Designing a minibinder against a GreA/GreB C-terminal domain

How does a small helical protein grip a surface where greasy side chains lie among acidic ones? It has to cover leucine, isoleucine and methionine without leaving the nearby carboxylates short of water or partners. That is the problem posed by the strands and loops of this target, a transcription elongation factor GreA/GreB C-terminal domain-containing protein from Verrucomicrobiota.

The target sequence is: MHGKFDESGERRLSIPVVTKAEVISILQKQLADQVGVMKSALAVSNEGSSGDEAKSEGKYDTRAIEAAYLAEAQAEQLAQAEAALGVFQRFEAPDYSISDSVGPGALVEAEVDGDLSFFFLAPTGGGLTTEFLGCELTVITPESRLYQSLADKKMGDSLDSPPLTIMGLE

The 64-residue starting binder is: MSEEEEEKRRELRIRIAILWYELSRRLQRRLGFDEAAEARKKFFEKMKKMSPEEFIEFLEKLLQ

Folding the sequences together gives this model.
Amino acid sequence: MHGKFDESGERRLSIPVVTKAEVISILQKQLADQVGVMKSALAVSNEGSSGDEAKSEGKYDTRAIEAAYLAEAQAEQLAQAEAALGVFQRFEAPDYSISDSVGPGALVEAEVDGDLSFFFLAPTGGGLTTEFLGCELTVITPESRLYQSLADKKMGDSLDSPPLTIMGLE
Amino acid sequence: MSEEEEEKRRELRIRIAILWYELSRRLQRRLGFDEAAEARKKFFEKMKKMSPEEFIEFLEKLLQ
């Protein structure tokens, strides 16, 4: 067992086929990690903006004012990221069969510009990426044009912009 | 292009997608994730070098 894990970046010999559910779990972890980084950044910014030292100097000092604006912006970004994480965590992606139309929670395989790619149609987490079956997987959300173009398409359908053919659906 | 030609191309794409899906599932079940990813790339490169009709025939023989 130990030897199988020390070279883990390339192969998981003792682990079965990676599933859609496992990919979603990986993406959720990435989003949670991003939230953690934002929390740490905000904690640092709050130390810089909220101290008595900063207020004393900042009566006529733009550095304290700028630090307060940055901390407020970071807090707002954090709140938005926490909300997005919560939505992503609660979302239960349905299973799709090859005869279904693309909808929310679909994992779509597509040929784009001569290469295979995956798209996960999620409610939040747009822009997250990971690797799936040796291809790039990208999370897309309802506000993106690609999500809207893929919605209601079927296996074998194509798009013009971007040029894309649907090769798989789960 | 004519309406008939466009519909024929669409039908070929649908058939390829169905066969590709079945191939991908069989590879994953039989080989595991990393080996399936490698094999899928080889078949995809073969697909790019063949006509749609040739690739359909190739996959149908492989998957029978």

Every structure and outcome here comes from computation, and no affinity has been measured. The binder meets the target with two helices. Each variant is built on the baseline, meaning the best design so far, and compared with it. Mutations are always in the binder.

Is Trp20Lys predicted to enhance affinity, weaken it or leave it alone? It weakens it greatly. In the baseline, this first-helix tryptophan lies against the target's Leu116 and Met167 and hydrogen-bonds to its Glu109. With lysine, no reliable bound arrangement emerges. Lysine could in principle pair with the glutamate, but a flexible chain is probably a poor substitute for a broad ring that offers both cover and a hydrogen bond.

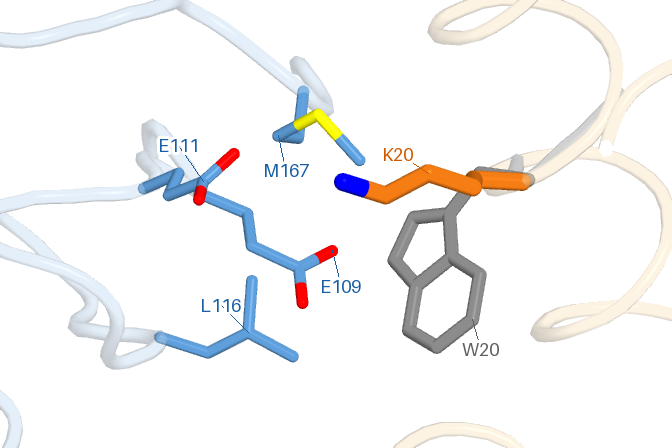
Trp20Lys laid onto the earlier design's pose near Glu109, Leu116 and Met167, with the old side chain gray, the new one orange and target residues blue. Each close-up shows one of several predicted models, with close polar atoms joined by dashes; a bond that most other predictions lack is treated as absent in the text.

Is the variant with Arg13Phe and Glu35Ala worth pursuing? No, it is predicted to bind far worse. The binder's Arg13 hydrogen-bonds to the backbone of target Gly156. Phenylalanine touches Gly156 and Thr165 but cannot make that bond, and the binder shifts position. Residue 35 has no steady contact in either form, so the arginine is the likelier loss, though neither mutation is tested alone.

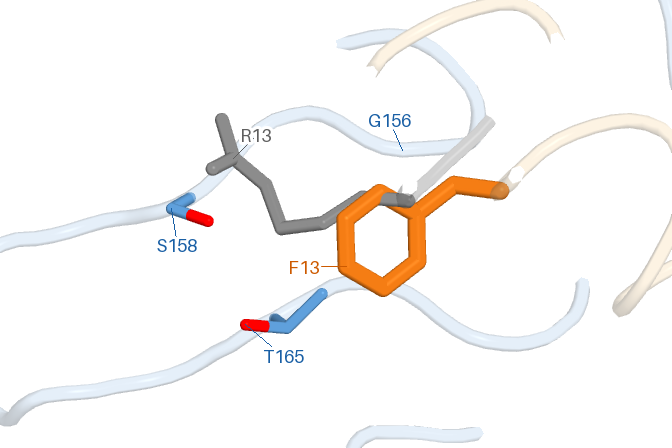
Arg13Phe beside target Gly156, Ser158 and Thr165.

Could Gly32Thr boost affinity? No, predicted binding stays about level. This position lies in the loop between the binder's helices, and neither glycine nor threonine keeps in contact with the target.

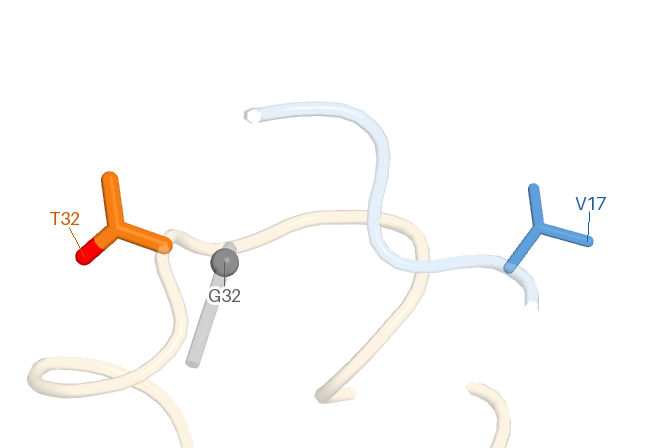
Gly32Thr with target Val17.

Is Ala37Gln bad news for binding? Yes, predicted binding suffers badly. Ala37, on the binder's second helix, rests against target Leu133, and the glutamine variant finds no convincing way to dock. A long polar side chain probably fits poorly where a methyl group meets a leucine.

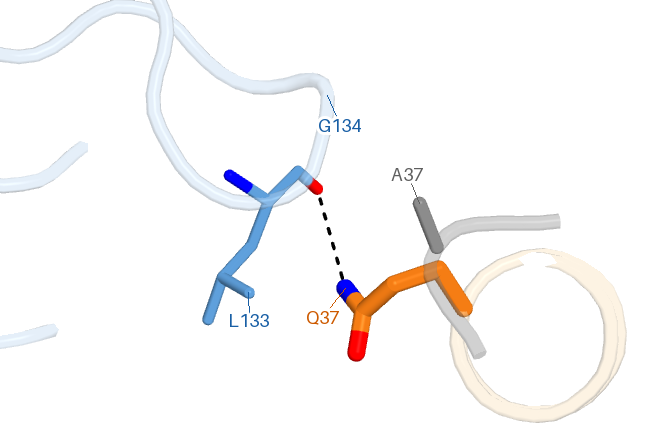
Ala37Gln beside target Leu133 and Gly134.

In which direction do Ile18Val and Phe44Asn push binding? Downward, by prediction. Valine keeps the first helix's contact with target Ile98. On the second helix, Phe44 spans the target's Glu111, Gly114, Asp115 and Leu116, whereas asparagine keeps only Leu116 and a hydrogen bond to the Gly114 backbone. Binder Lys48 trades its own bond to that backbone for a salt bridge with Asp115. The lost ring coverage may be the cost, but the valine could contribute.

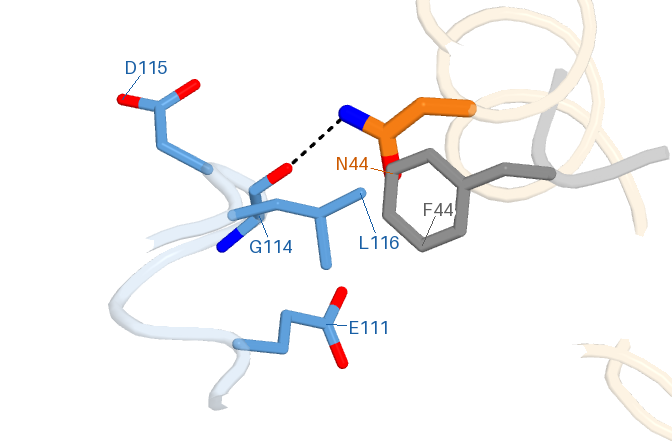
Phe44Asn among target Glu111, Gly114, Asp115 and Leu116.

How should the joint effect of Arg10Trp and Arg40Leu be classified? As strongly detrimental to predicted affinity. Binder Arg10 forms a salt bridge with target Asp157, while Arg40 forms one with Glu109 and also leans on Leu133. With both replaced, the complex cannot be modelled with confidence. Removing the acids' partners is a plausible cause, though the blame cannot be divided.

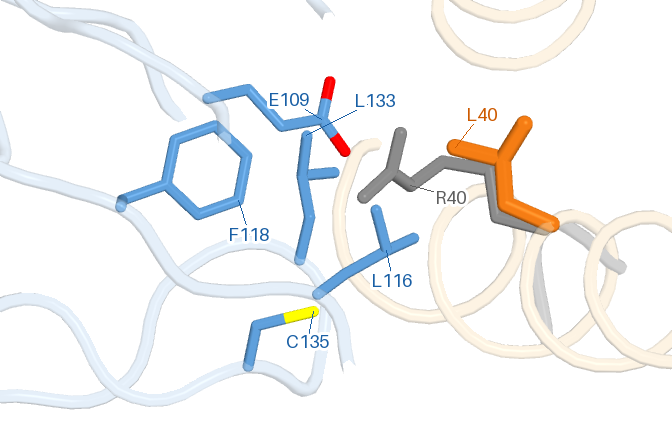
Arg40Leu laid onto the earlier design's pose, near target Glu109, Leu116 and Leu133.

Does Phe44Leu merit pursuing? No, its predicted binding is much worse. Leucine still reaches the target's Asp115 and Leu116 but lets go of Glu111 and Gly114. Being hydrophobic is evidently not enough here. Since the asparagine variant also falls short, the breadth of the flat ring seems to matter.

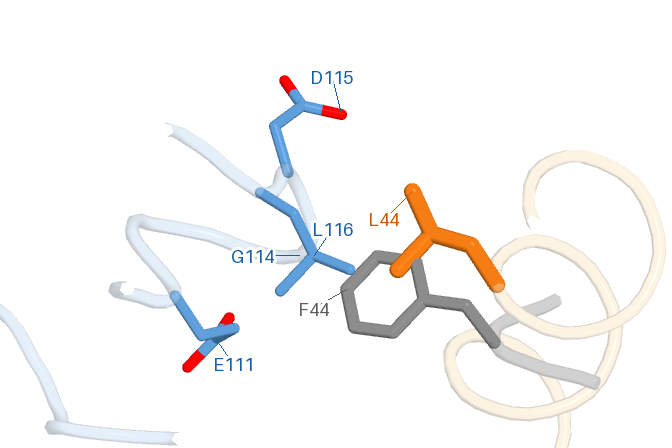
Phe44Leu among target Glu111, Gly114, Asp115 and Leu116.

Might Ile18Tyr strengthen the interaction? Yes, it is predicted to boost binding. Isoleucine touches only target Ile98, while tyrosine extends to Met155 as well, and covering more of this nonpolar patch probably explains the gain. It comes even though binder Arg10 loses its salt bridge to Asp157 and Arg13 fits less closely against Gly156. Ile18Tyr joins the baseline.

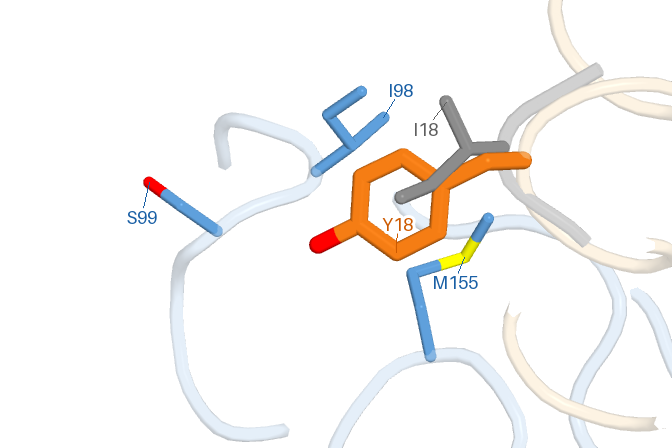
Ile18Tyr beside target Ile98, Ser99 and Met155.

Does Ala17Phe spell trouble? Yes, expected binding drops steeply. The binder's Ala17 nestles against target Met155 and Met167, and with phenylalanine there is no dependable placement of the binder. Methionines often welcome aromatic rings, but this spot probably lacks the room.

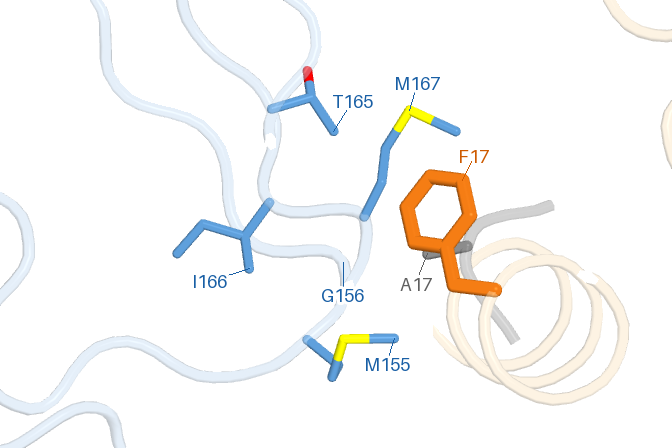
Ala17Phe near target Met155, Gly156 and Met167.

Which way do Tyr21Phe and Met47Lys move binding? Upward, in the prediction. Phenylalanine keeps the tyrosine's contacts with target Ile98 and Met155 and adds Gly168. On the second helix, Met47 only grazes target Glu111, whereas lysine forms a salt bridge with it.

The neighbours adjust too. Binder Phe44 moves from Gly114 and Asp115 toward Met167, and Lys48 leaves the Gly114 backbone to pair with Asp115, although binder Glu45 also comes near that acid. Better charge pairing is a reasonable explanation, but this variant cannot separate the mutations. Both enter the baseline, alongside Tyr18.

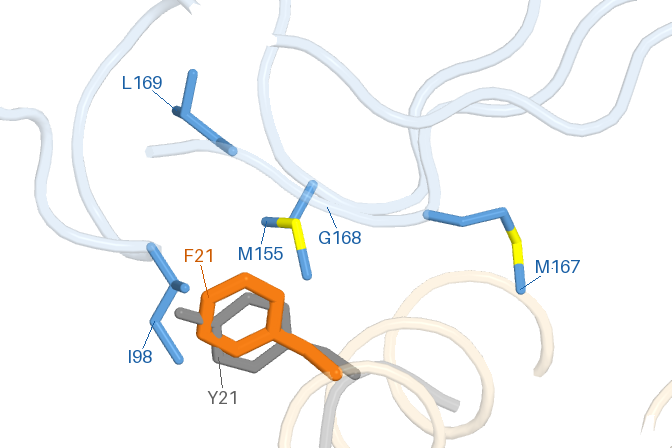
Tyr21Phe near target Ile98, Met155 and Gly168.

Are Phe44Leu and Lys48Met together enhancing, neutral or detrimental? Heavily detrimental, as modelled. Leucine gives up target Glu111 and Met167 and sits by Gly114, Asp115 and Leu116. Methionine touches Gly114 but cannot keep the salt bridge to Asp115. Binder Ala17 and Phe21 also lose Met155, and Phe21 loses Gly168, although Arg10 regains Asp157. Phe44Leu is already damaging alone, so the cost of Lys48Met remains uncertain.

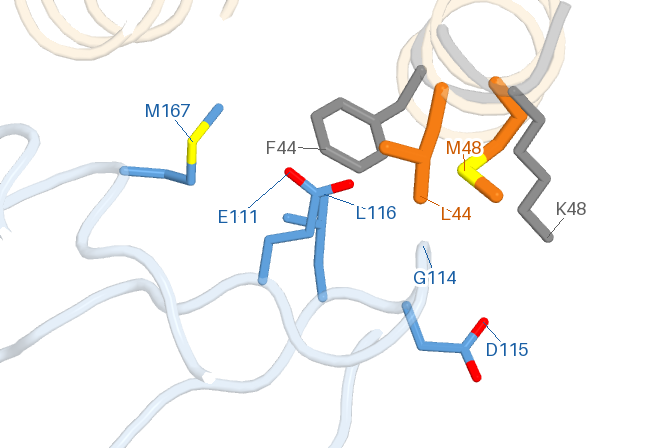
Phe44Leu and Lys48Met with target Glu111, Asp115, Leu116 and Met167.

Is a variant carrying Tyr18Lys and Ala37Val worth taking further? No, it is expected to bind worse. In this baseline Tyr18 covers target Ile98 and Met155 and hydrogen-bonds to the Ile98 backbone, while lysine merely brushes those residues. Valine stays against target Leu133, but binder Phe33 loses touch with Phe132. Either the uncovered patch or the extra bulk at 37 could be responsible.

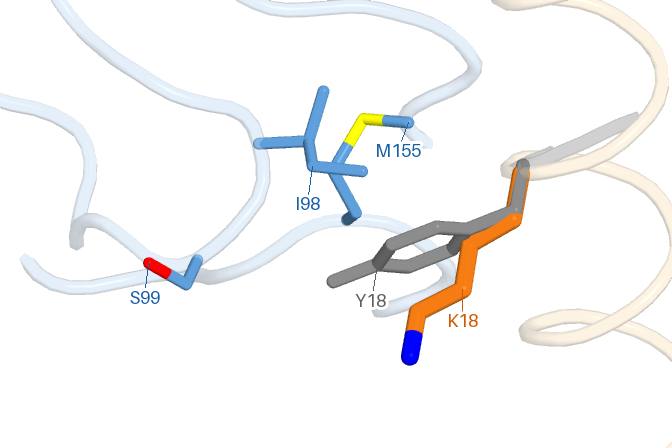
Tyr18Lys beside target Ile98, Ser99 and Met155.

Could Phe21Met with Glu35Pro raise affinity? No, predicted binding falls sharply. Methionine retains target Gly168 but loses Ile98 and Met155, and binder Tyr18 loses its backbone bond and its contact with Met155. Proline removes the hydrogen bond that Glu35 now makes to target His2, and it may also disturb the second helix. Both changes offer plausible causes.

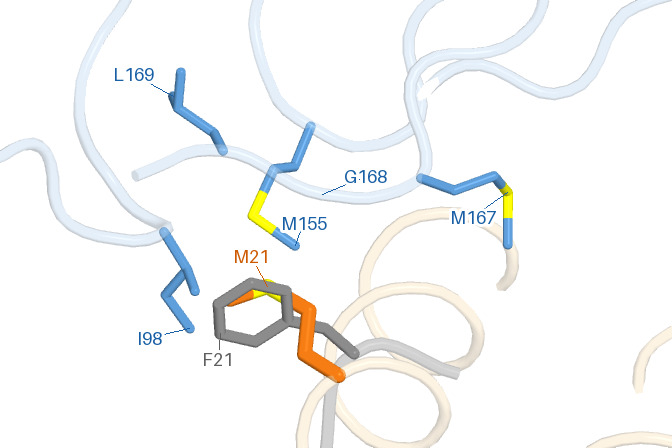
Phe21Met near target Ile98, Met155 and Gly168.

Is Arg40Glu bad news? Yes, the model has binding suffering severely. The salt bridge to target Glu109 gives way to two negative charges close together, and the contact with Leu133 disappears. Binder Phe21 and Phe44 lose Gly168 and Met167, respectively. New hydrogen bonds from binder Lys41 and Lys48 to the target backbone do not compensate. This single mutation argues strongly for a positive charge at 40.

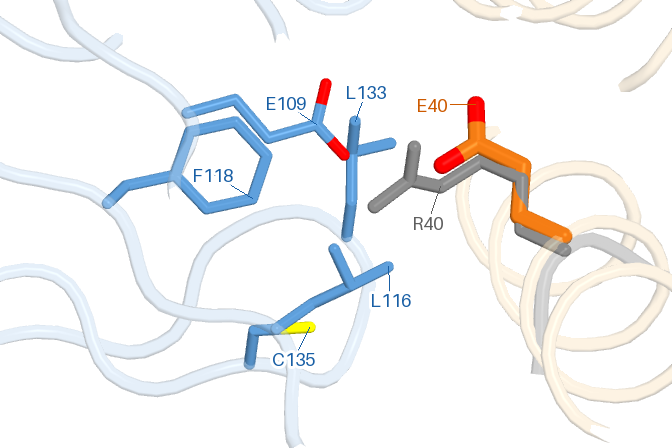
Arg40Glu near target Glu109, Leu116 and Leu133.

Where do Tyr18His and Asp34Glu push binding? Nowhere much, as the prediction stays put. Histidine keeps against target Ile98 but lacks tyrosine's backbone bond and its reach to Met155, which binder Ala17 also loses. Residue 34 has no lasting contact either way. The contacts do not explain why these losses cost so little, and the baseline keeps Tyr18.

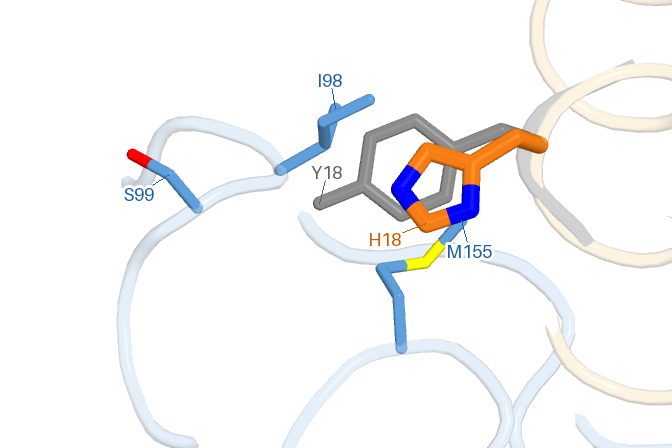
Tyr18His beside target Ile98, Ser99 and Met155.

How do Phe21Tyr and Leu31Ile classify? As neutral for predicted affinity. The restored tyrosine contacts target Ile98 and Met155 but not Gly168, and binder Ala17 slips off Met155. Residue 31, on the first helix, makes no steady contact in either form. Either ring seems to serve at 21, which suggests, without proving, that Met47Lys supplies much of the earlier joint gain. The baseline is unchanged.

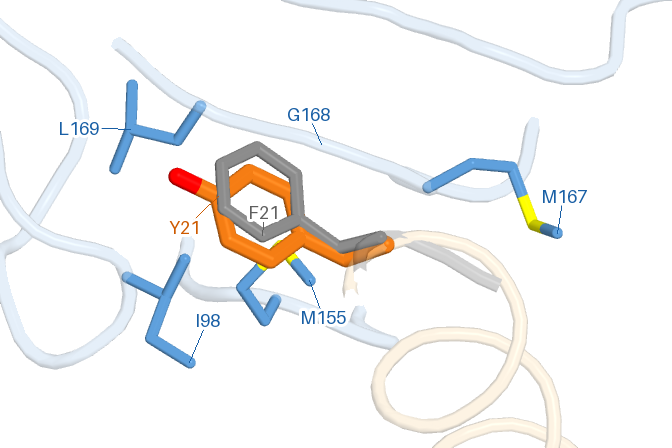
Phe21Tyr near target Ile98, Met155 and Gly168.

Is the pairing of Phe21Leu and Leu31Gln worth pursuing? No, its computed binding is weaker. Leucine touches the same target residues as phenylalanine, Ile98, Met155 and Gly168, but binder Tyr18 loses its bond to the Ile98 backbone. Gln31 just skims target Ile15. A ring at 21 may support its neighbour better, or glutamine may unsettle the binder itself; the contacts cannot decide.

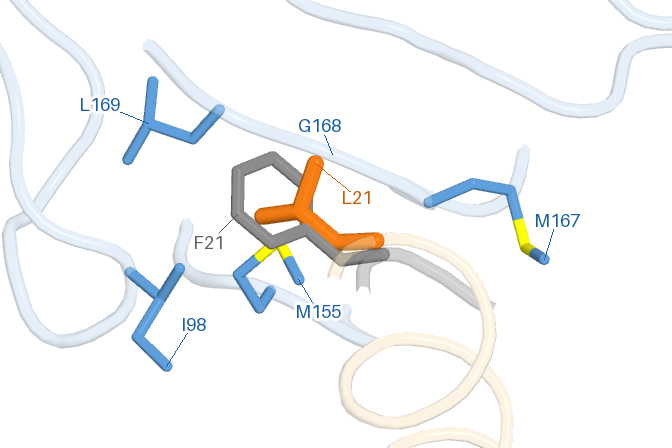
Phe21Leu near target Ile98, Met155 and Gly168.

Can Ala17Val and Arg30Trp boost binding? No, it is expected to stay level. Valine preserves the contacts with target Met155 and Met167 and adds Gly156, while binder Tyr18 loses its backbone bond. Residue 30 holds no steady contact as arginine or tryptophan. Position 17 apparently accepts a little more bulk, though not a phenyl ring. Neither mutation is kept.

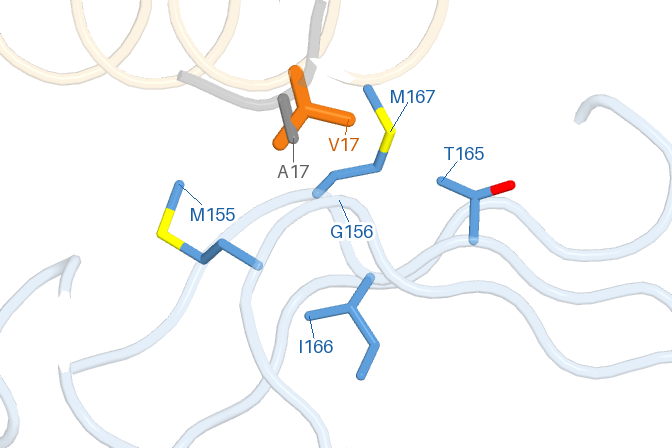
Ala17Val near target Met155, Gly156 and Met167.

Are Tyr18His and Gln28Ile bad news? No, the predicted news is neutral. Histidine again touches only target Ile98, and isoleucine meets target Leu133 from the first helix just as glutamine does. The two histidine variants together suggest that a ring at 18 matters more than tyrosine's hydrogen bond. The baseline stands.

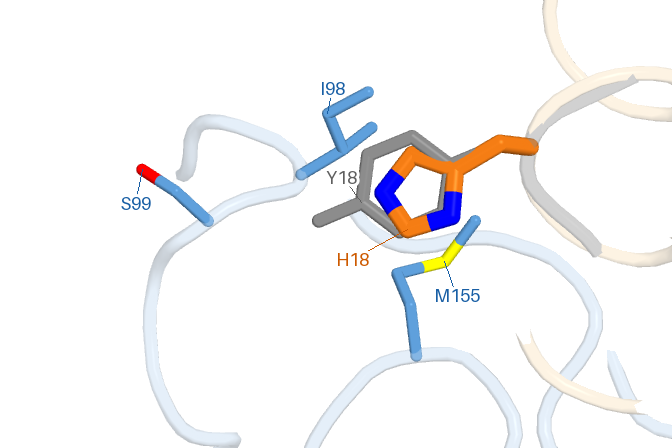
Tyr18His with target Ile98, Ser99 and Met155.

The best design overall carries Ile18Tyr, Tyr21Phe and Met47Lys. It is predicted to bind far better than the starting design, and its interface is modelled with confidence.

Its sequence is: MSEEEEEKRRELRIRIAYLWFELSRRLQRRLGFDEAAEARKKFFEKKKKMSPEEFIEFLEKLLQ

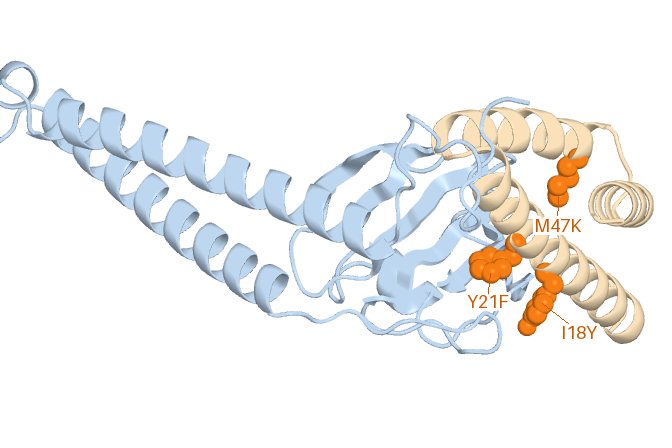
The whole final complex, with the target pale blue, the binder pale orange and side chains that differ from the start as orange spheres.

What, then, does this target want from a binder? The predictions favor broad rings over its nonpolar patches. That means tryptophan at binder position 20, covering Leu116 and Met167 while bonding to Glu109, and phenylalanine at 44. Over the target's Ile98 and Met155, they favor tyrosine or histidine at 18 and phenylalanine or tyrosine at 21. Close approaches call for small side chains: alanine or valine at 17, against the methionines, and alanine at 37, against Leu133. Binder Phe33 also covers Leu133, along with Val18 and Phe132, but is never varied.

Around these, the predictions favor positive partners for the target's acids. The clearest case is Arg40 with Glu109, followed by Lys47 with Glu111 and, less certainly, Lys48 with Asp115. Arg13 seems worth keeping for its bond to the Gly156 backbone, whereas the best design does without Arg10's salt bridge.

The changes they disfavor are lysine at 20, leucine at 44, a large side chain at 17 or 37, and an acid at 40. Non-aromatic residues at 18 and 21 and proline at 35 are also suspect, though much of that evidence comes from paired mutations. The substitutions tried at 28, 30, 32 and 34 appear tolerated but bring no predicted gain.